# Minibinder replacements against ribosomal protein mL64

The target is the large ribosomal subunit protein mL64 of placental mammals.

Target sequence: MAASVRQARSLLGVAATLAPGSRGYRARPPPRRRPGPRWPDPEDLLTPRWQLGPRYAAKQFARYGAASGVVPGSLWPSPEQLRELEAEEREWYPSLATMQESLRVKQLAEEQKRREREQHIAECMAKMPQMIVNWQQQQRENWEKAQADKERRARLQAEAQELLGYQVDPRSARFQELLQDLEKKERKRLKEEKQKRKKEARAAALAAAVAQDPAASGAPSS

Starting binder: GMDSLIALAEAAEEMKESMSADELDLAIRRLQLEFAPENRHAGRRMARAGLGTEEEGQDYAMQHDPTLQEILAFIPELEARLARLRS

All structures and outcomes here are computed predictions, and none has been confirmed by experiment.

## Along the binder's helices

Problem: Give a verdict on the binder replacements A12M+P66Y: is predicted binding tighter, looser or the same?

Solution: Looser, so the starting design remains the parent, the best design so far. Binder A12 rests against target W76, while binder P66 has no stable partner. The mutant cannot be placed reliably on the target, leaving the cause unknown.

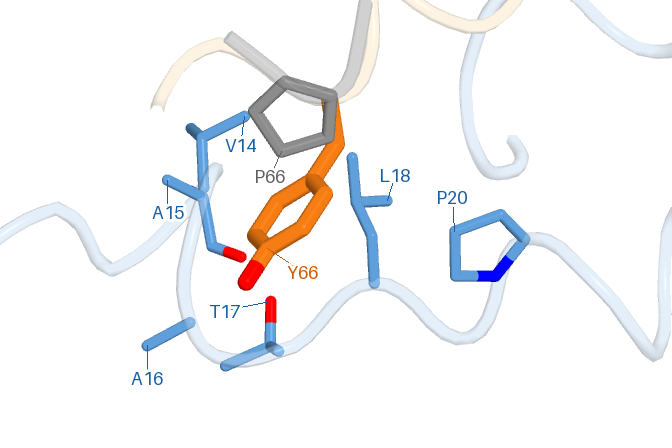
P66Y is overlaid on the parent's pose near target V14 to L18 and P20, with the old side chain gray, the new one orange and target residues blue. The close-ups each come from a single predicted structure, whose polar contacts are dashed; the text goes by what most predictions agree on, which may be fewer bonds.

Problem: Does E13R weaken or strengthen the binder's modelled grip?

Solution: Neither, and the parent stays. Binder E13 only grazes target Y25, and arginine finds no lasting contact, so reversing the charge probably has little to disturb.

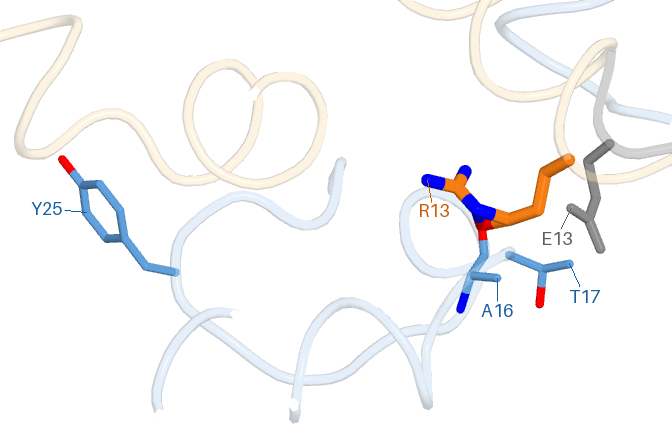
E13R is shown with target A16, T17 and Y25.

Problem: Imagine a mutant differing from the parent only by H41L+E70Y. How does its predicted affinity compare?

Solution: It is comparable, and the pair is not kept. Binder position 41 has no steady partner either way, while position 70 trades target R26 for target L12. The pose shifts, and binder D3 and L26 lose target K59 and L82, respectively.

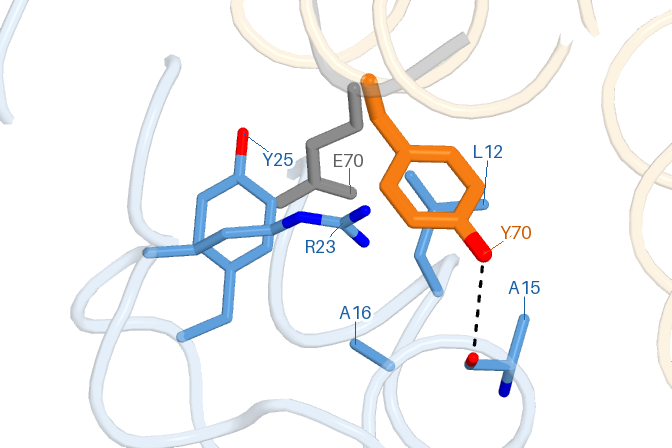
E70Y is shown in the new pose near target L12, R23 and Y25.

Problem: Does L51A+L72F hurt predicted binding?

Solution: Yes. Binder L51 has no stable target contact, but binder L72 lies against target L96 and Q100. A rigid ring may fit poorly there, though two replacements and an unreliable pose leave that uncertain.

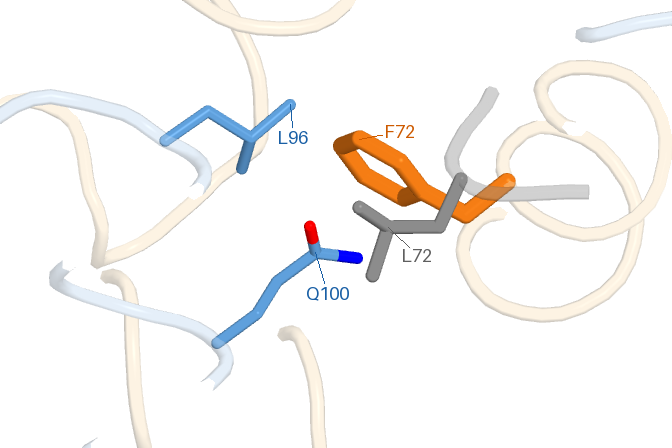
L72F is overlaid on the parent's pose beside target L96 and Q100.

## Facing target P72 to L96

Problem: Is binding predicted to be tighter, looser or the same with P37R?

Solution: Much tighter, and this mutant becomes the parent. In binder helix 2, P37 lies against target Y93, whereas arginine forms a salt bridge with target E89. Binder R40 now bridges to that glutamate too, and binder M15 gains target W76. Charge pairing probably helps, and removing proline may also steady the helix.

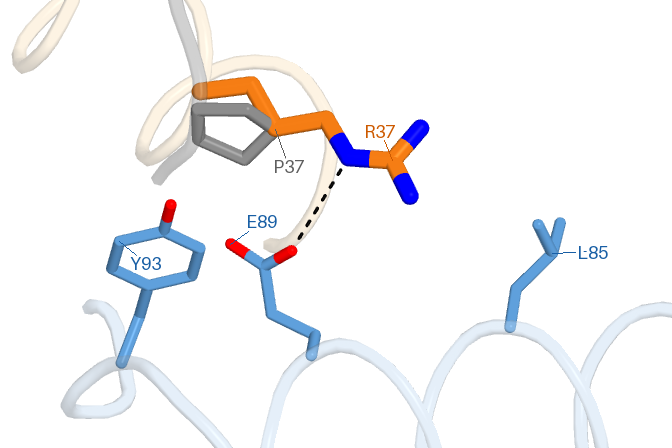
P37R is shown with target L85, E89 and Y93.

Problem: Would you expect S4L+M15Q to weaken or strengthen the grip?

Solution: It strengthens the modelled grip, and both replacements enter the parent. In binder helix 1, position 4 only brushes target A58 either way. Binder M15 touches target P72, G73 and W76; glutamine keeps the proline contact and hydrogen-bonds to the tryptophan. Binder L26 gains target W76, P77 and P79, while binder E10 and L72 lose target F61 and L96, respectively. The hydrogen bond may contribute, but neither replacement is tested alone.

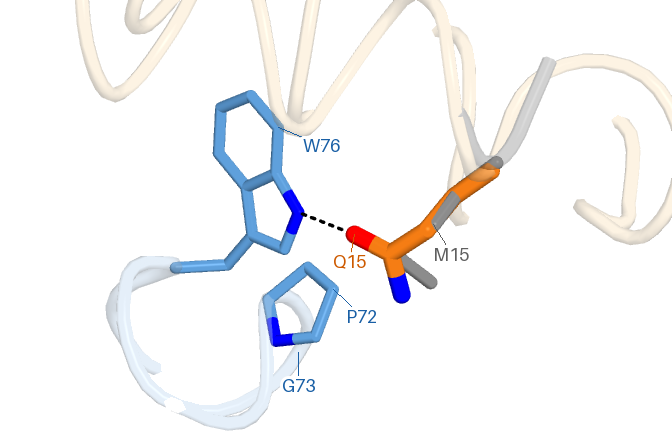
M15Q is shown in the new pose with target P72, G73 and W76.

Problem: Suppose only F35I separates a mutant from the parent. How do their computed affinities compare?

Solution: They are roughly equal, so the parent stays. Both side chains meet target L96, which also picks up binder A36 and L72. Either hydrophobic shape seems adequate.

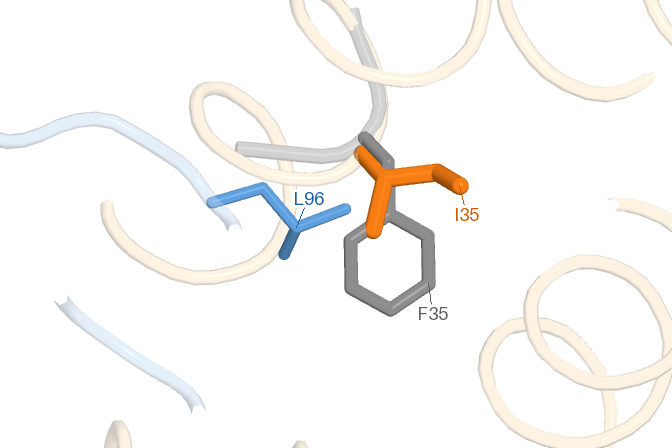
F35I is shown in the new pose beside target L96.

Problem: Is I75L predicted to harm binding?

Solution: No, binding is essentially unchanged, and isoleucine stays. The pose moves, but either isomer in binder helix 4 merely skims target L96.

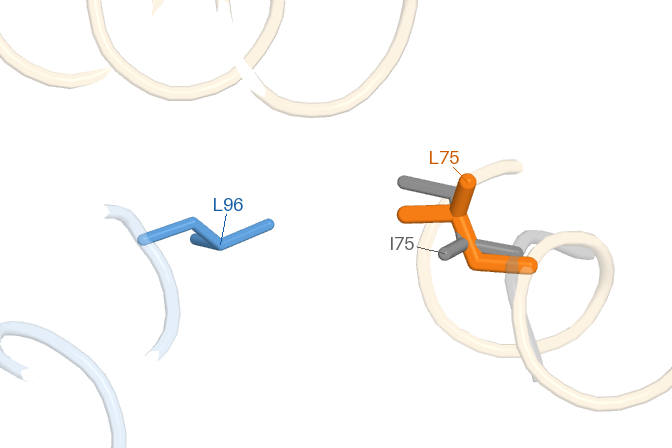
I75L is shown with target L96.

Problem: What is the verdict on L26I: tighter, looser or the same?

Solution: The same in the prediction, so leucine stays. Isoleucine keeps target P77, P79 and L82 but loses target W76. The shifted pose brings binder F74 against target Y25, perhaps compensating.

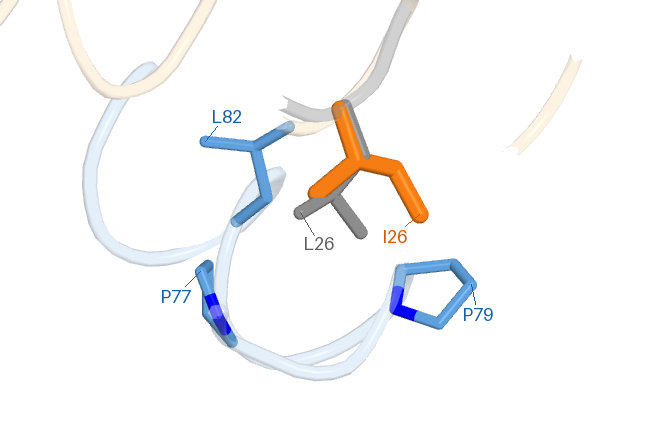
L26I is shown in the new pose with target P77, P79 and L82.

## Binder helix 1 and its neighbours

Problem: Does D3S loosen or firm up the predicted grip?

Solution: Neither, and the parent stands. Aspartate and serine both lie against target K59, suggesting that this contact does not need a negative charge.

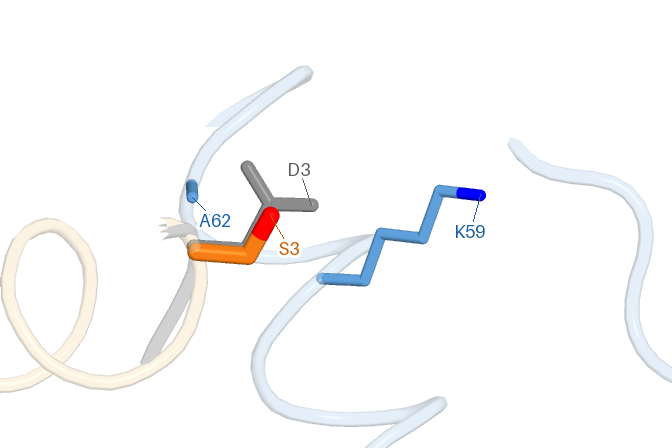
D3S is shown with target K59 and A62.

Problem: Picture the parent with only E10R added. How does its affinity compare?

Solution: Predicted affinity is higher, making this the new parent. Binder E10 touches target V5 and R9. In a shifted pose, arginine instead lies against target Y25, A27, F61 and A62 and hydrogen-bonds to the backbone of target A62 and R63. Its long stem and hydrogen-donating tip appear to suit this mix of rings and carbonyls. Binder A9 and E13 also engage target Y25, and binder E14 meets target F61.

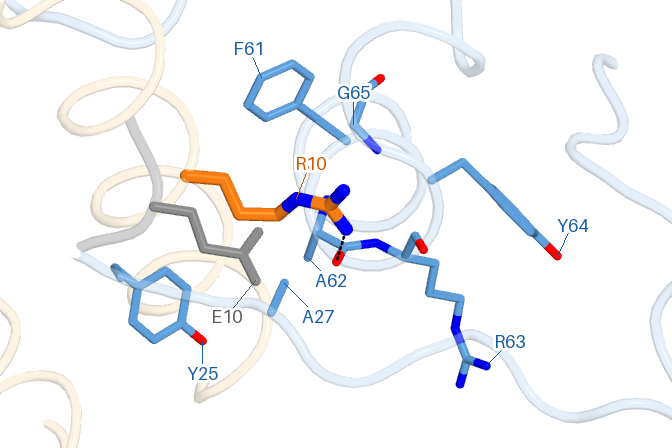
E10R is shown with target Y25, A27 and F61 to G65.

Problem: Does R10V+K16S hurt computed binding?

Solution: Yes, so the parent stays. Valine retains only target F61 and has no side-chain donor for the backbone hydrogen bonds. The pose shifts, and the contacts just gained by binder A9, E13 and E14 disappear. Binder position 16 loses only a glancing touch on target G24, so R10V is the likelier cause, though it is not isolated.

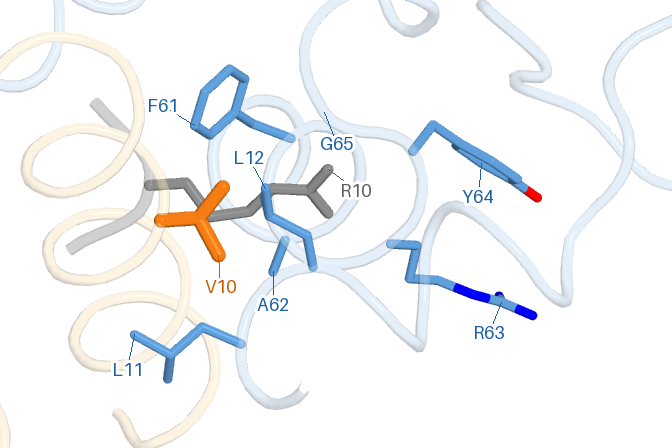
R10V is shown with target L11, L12 and F61 to G65.

Problem: Judge A9L: is modelled binding tighter, looser or the same?

Solution: Looser. Binder A9 sits against target Y25, but leucine holds no stable contact, and binder R10 and E13 lose that tyrosine too. Binder E14 also leaves target F61. A small side chain probably lets the tyrosine's loop settle against the helix.

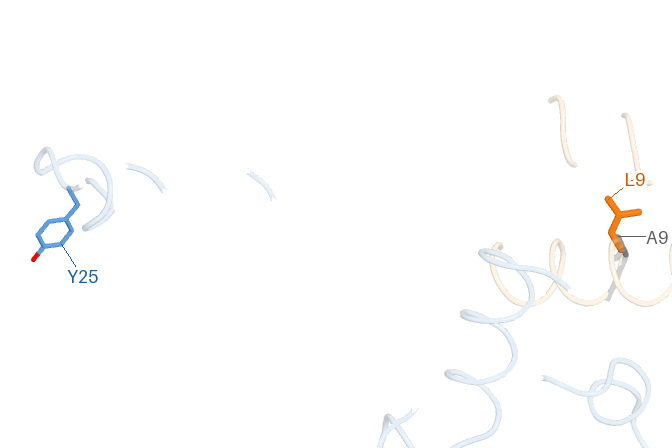
A9L is shown beside target Y25.

## Around target W76 and L96 to L103

Problem: Can you advise whether A27Y weakens or strengthens the grip?

Solution: It weakens the predicted grip. Tyrosine, like alanine, touches target W76 from binder helix 2, but binder A12 loses its contact with that tryptophan and binder Q15 its hydrogen bond. Binder E14 loses target F61. The larger ring plausibly crowds the tryptophan's niche.

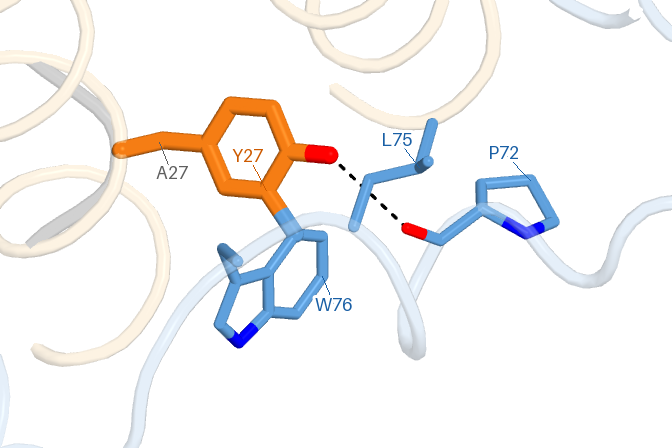
A27Y is shown with target P72, L75 and W76.

Problem: Consider a mutant carrying A9R+M62L. How does its expected affinity compare with the parent's?

Solution: It is lower. Binder position 9 loses target Y25, as do binder R10, E13 and E70. In binder helix 3, leucine keeps target Q100 and L103 but gives up target M99. The resemblance to A9L suggests that bulk at position 9 matters, although M62L may share the blame.

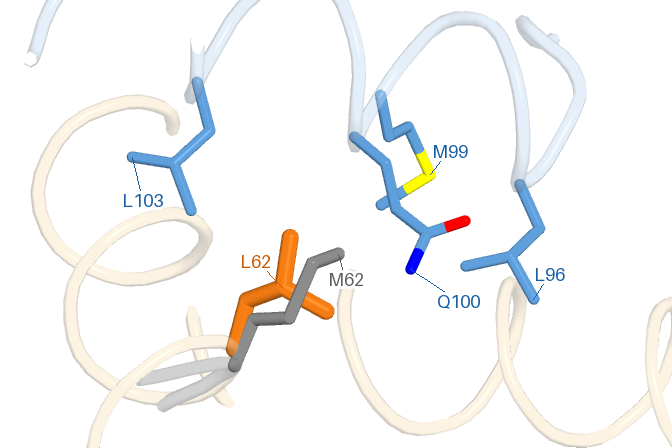
M62L is shown in the new pose with target L96, M99, Q100 and L103.

Problem: Does I6G+Q15R impair predicted binding?

Solution: Yes, severely. Binder I6 rests on target A62, which glycine hardly reaches. Arginine still touches target P72 and W76 but lacks glutamine's hydrogen bond. Binder A7 loses target F61, and binder R10 loses target Y25 and A62. Glycine may also loosen helix 1, but the replacements' effects cannot be separated.

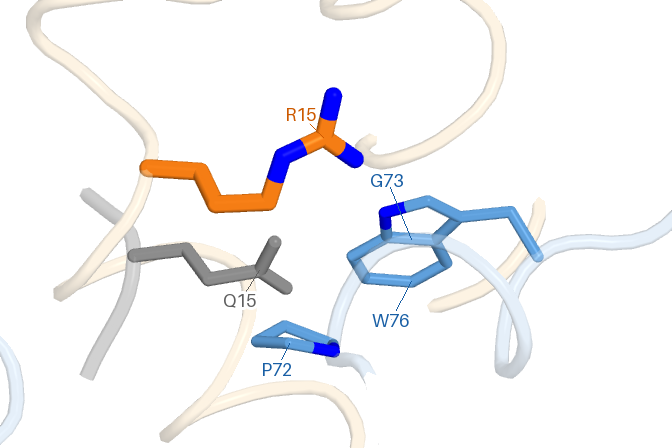
Q15R is shown with target P72, G73 and W76.

Problem: Give a verdict on Q32K: tighter, looser or the same?

Solution: Predicted binding is the same, and the parent stays. Both side chains lean on target L96, probably through their nonpolar stems.

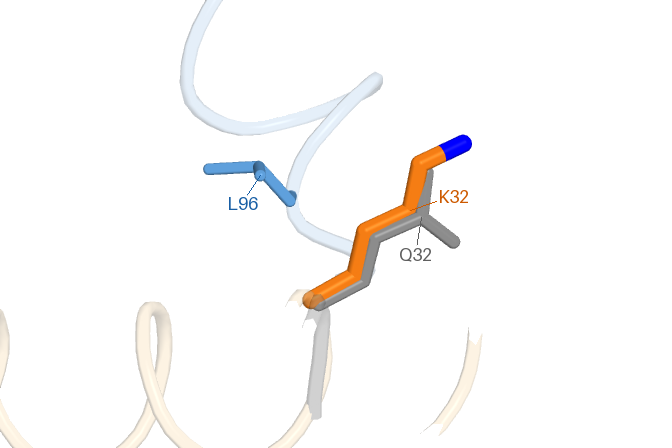
Q32K is shown beside target L96.

## The whole interface

The best design carries S4L+E10R+M15Q+P37R and is predicted to bind far better than the start, in a confidently modelled pose.

Its sequence: GMDLLIALARAAEEQKESMSADELDLAIRRLQLEFARENRHAGRRMARAGLGTEEEGQDYAMQHDPTLQEILAFIPELEARLARLRS

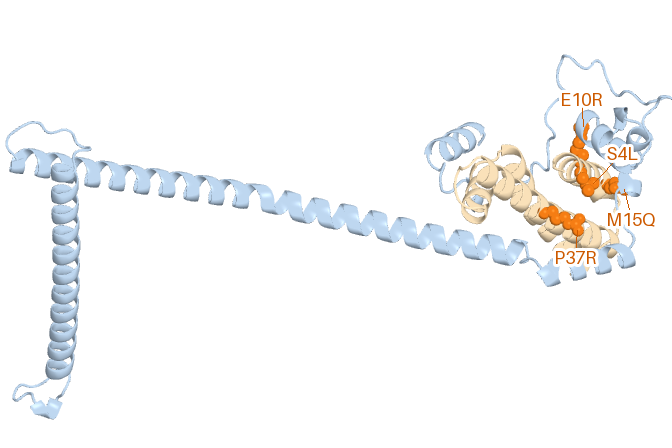
The whole complex shows the target in pale blue and the binder in pale orange, with side chains that differ from the start as orange spheres.

The predictions favor arginine at binder position 37, joining binder R40 against target E89, and at binder position 10, reaching the backbone of target A62 and R63. Glutamine at binder position 15 offers target W76 a hydrogen bond, though its gain appears only alongside S4L. Hydrophobic binder residues L26, L33, F35 and M62 cover the target from W76 to L103, and isoleucine serves about equally well at 26 or 35. Acidic binder E55 and D59 pair with target K106, but no mutant tests them.

The predictions disfavor bulk at binder positions 9 and 27, where alanine seems to leave room for target Y25 and W76. Paired replacements also caution, less specifically, against shortening binder I6 or R10, enlarging binder A12 or L72, or putting arginine at binder position 15. Overall, they favor long polar side chains where the target offers an acid or a hydrogen-bond partner, and small ones where its aromatic rings lie close against the binder's helices.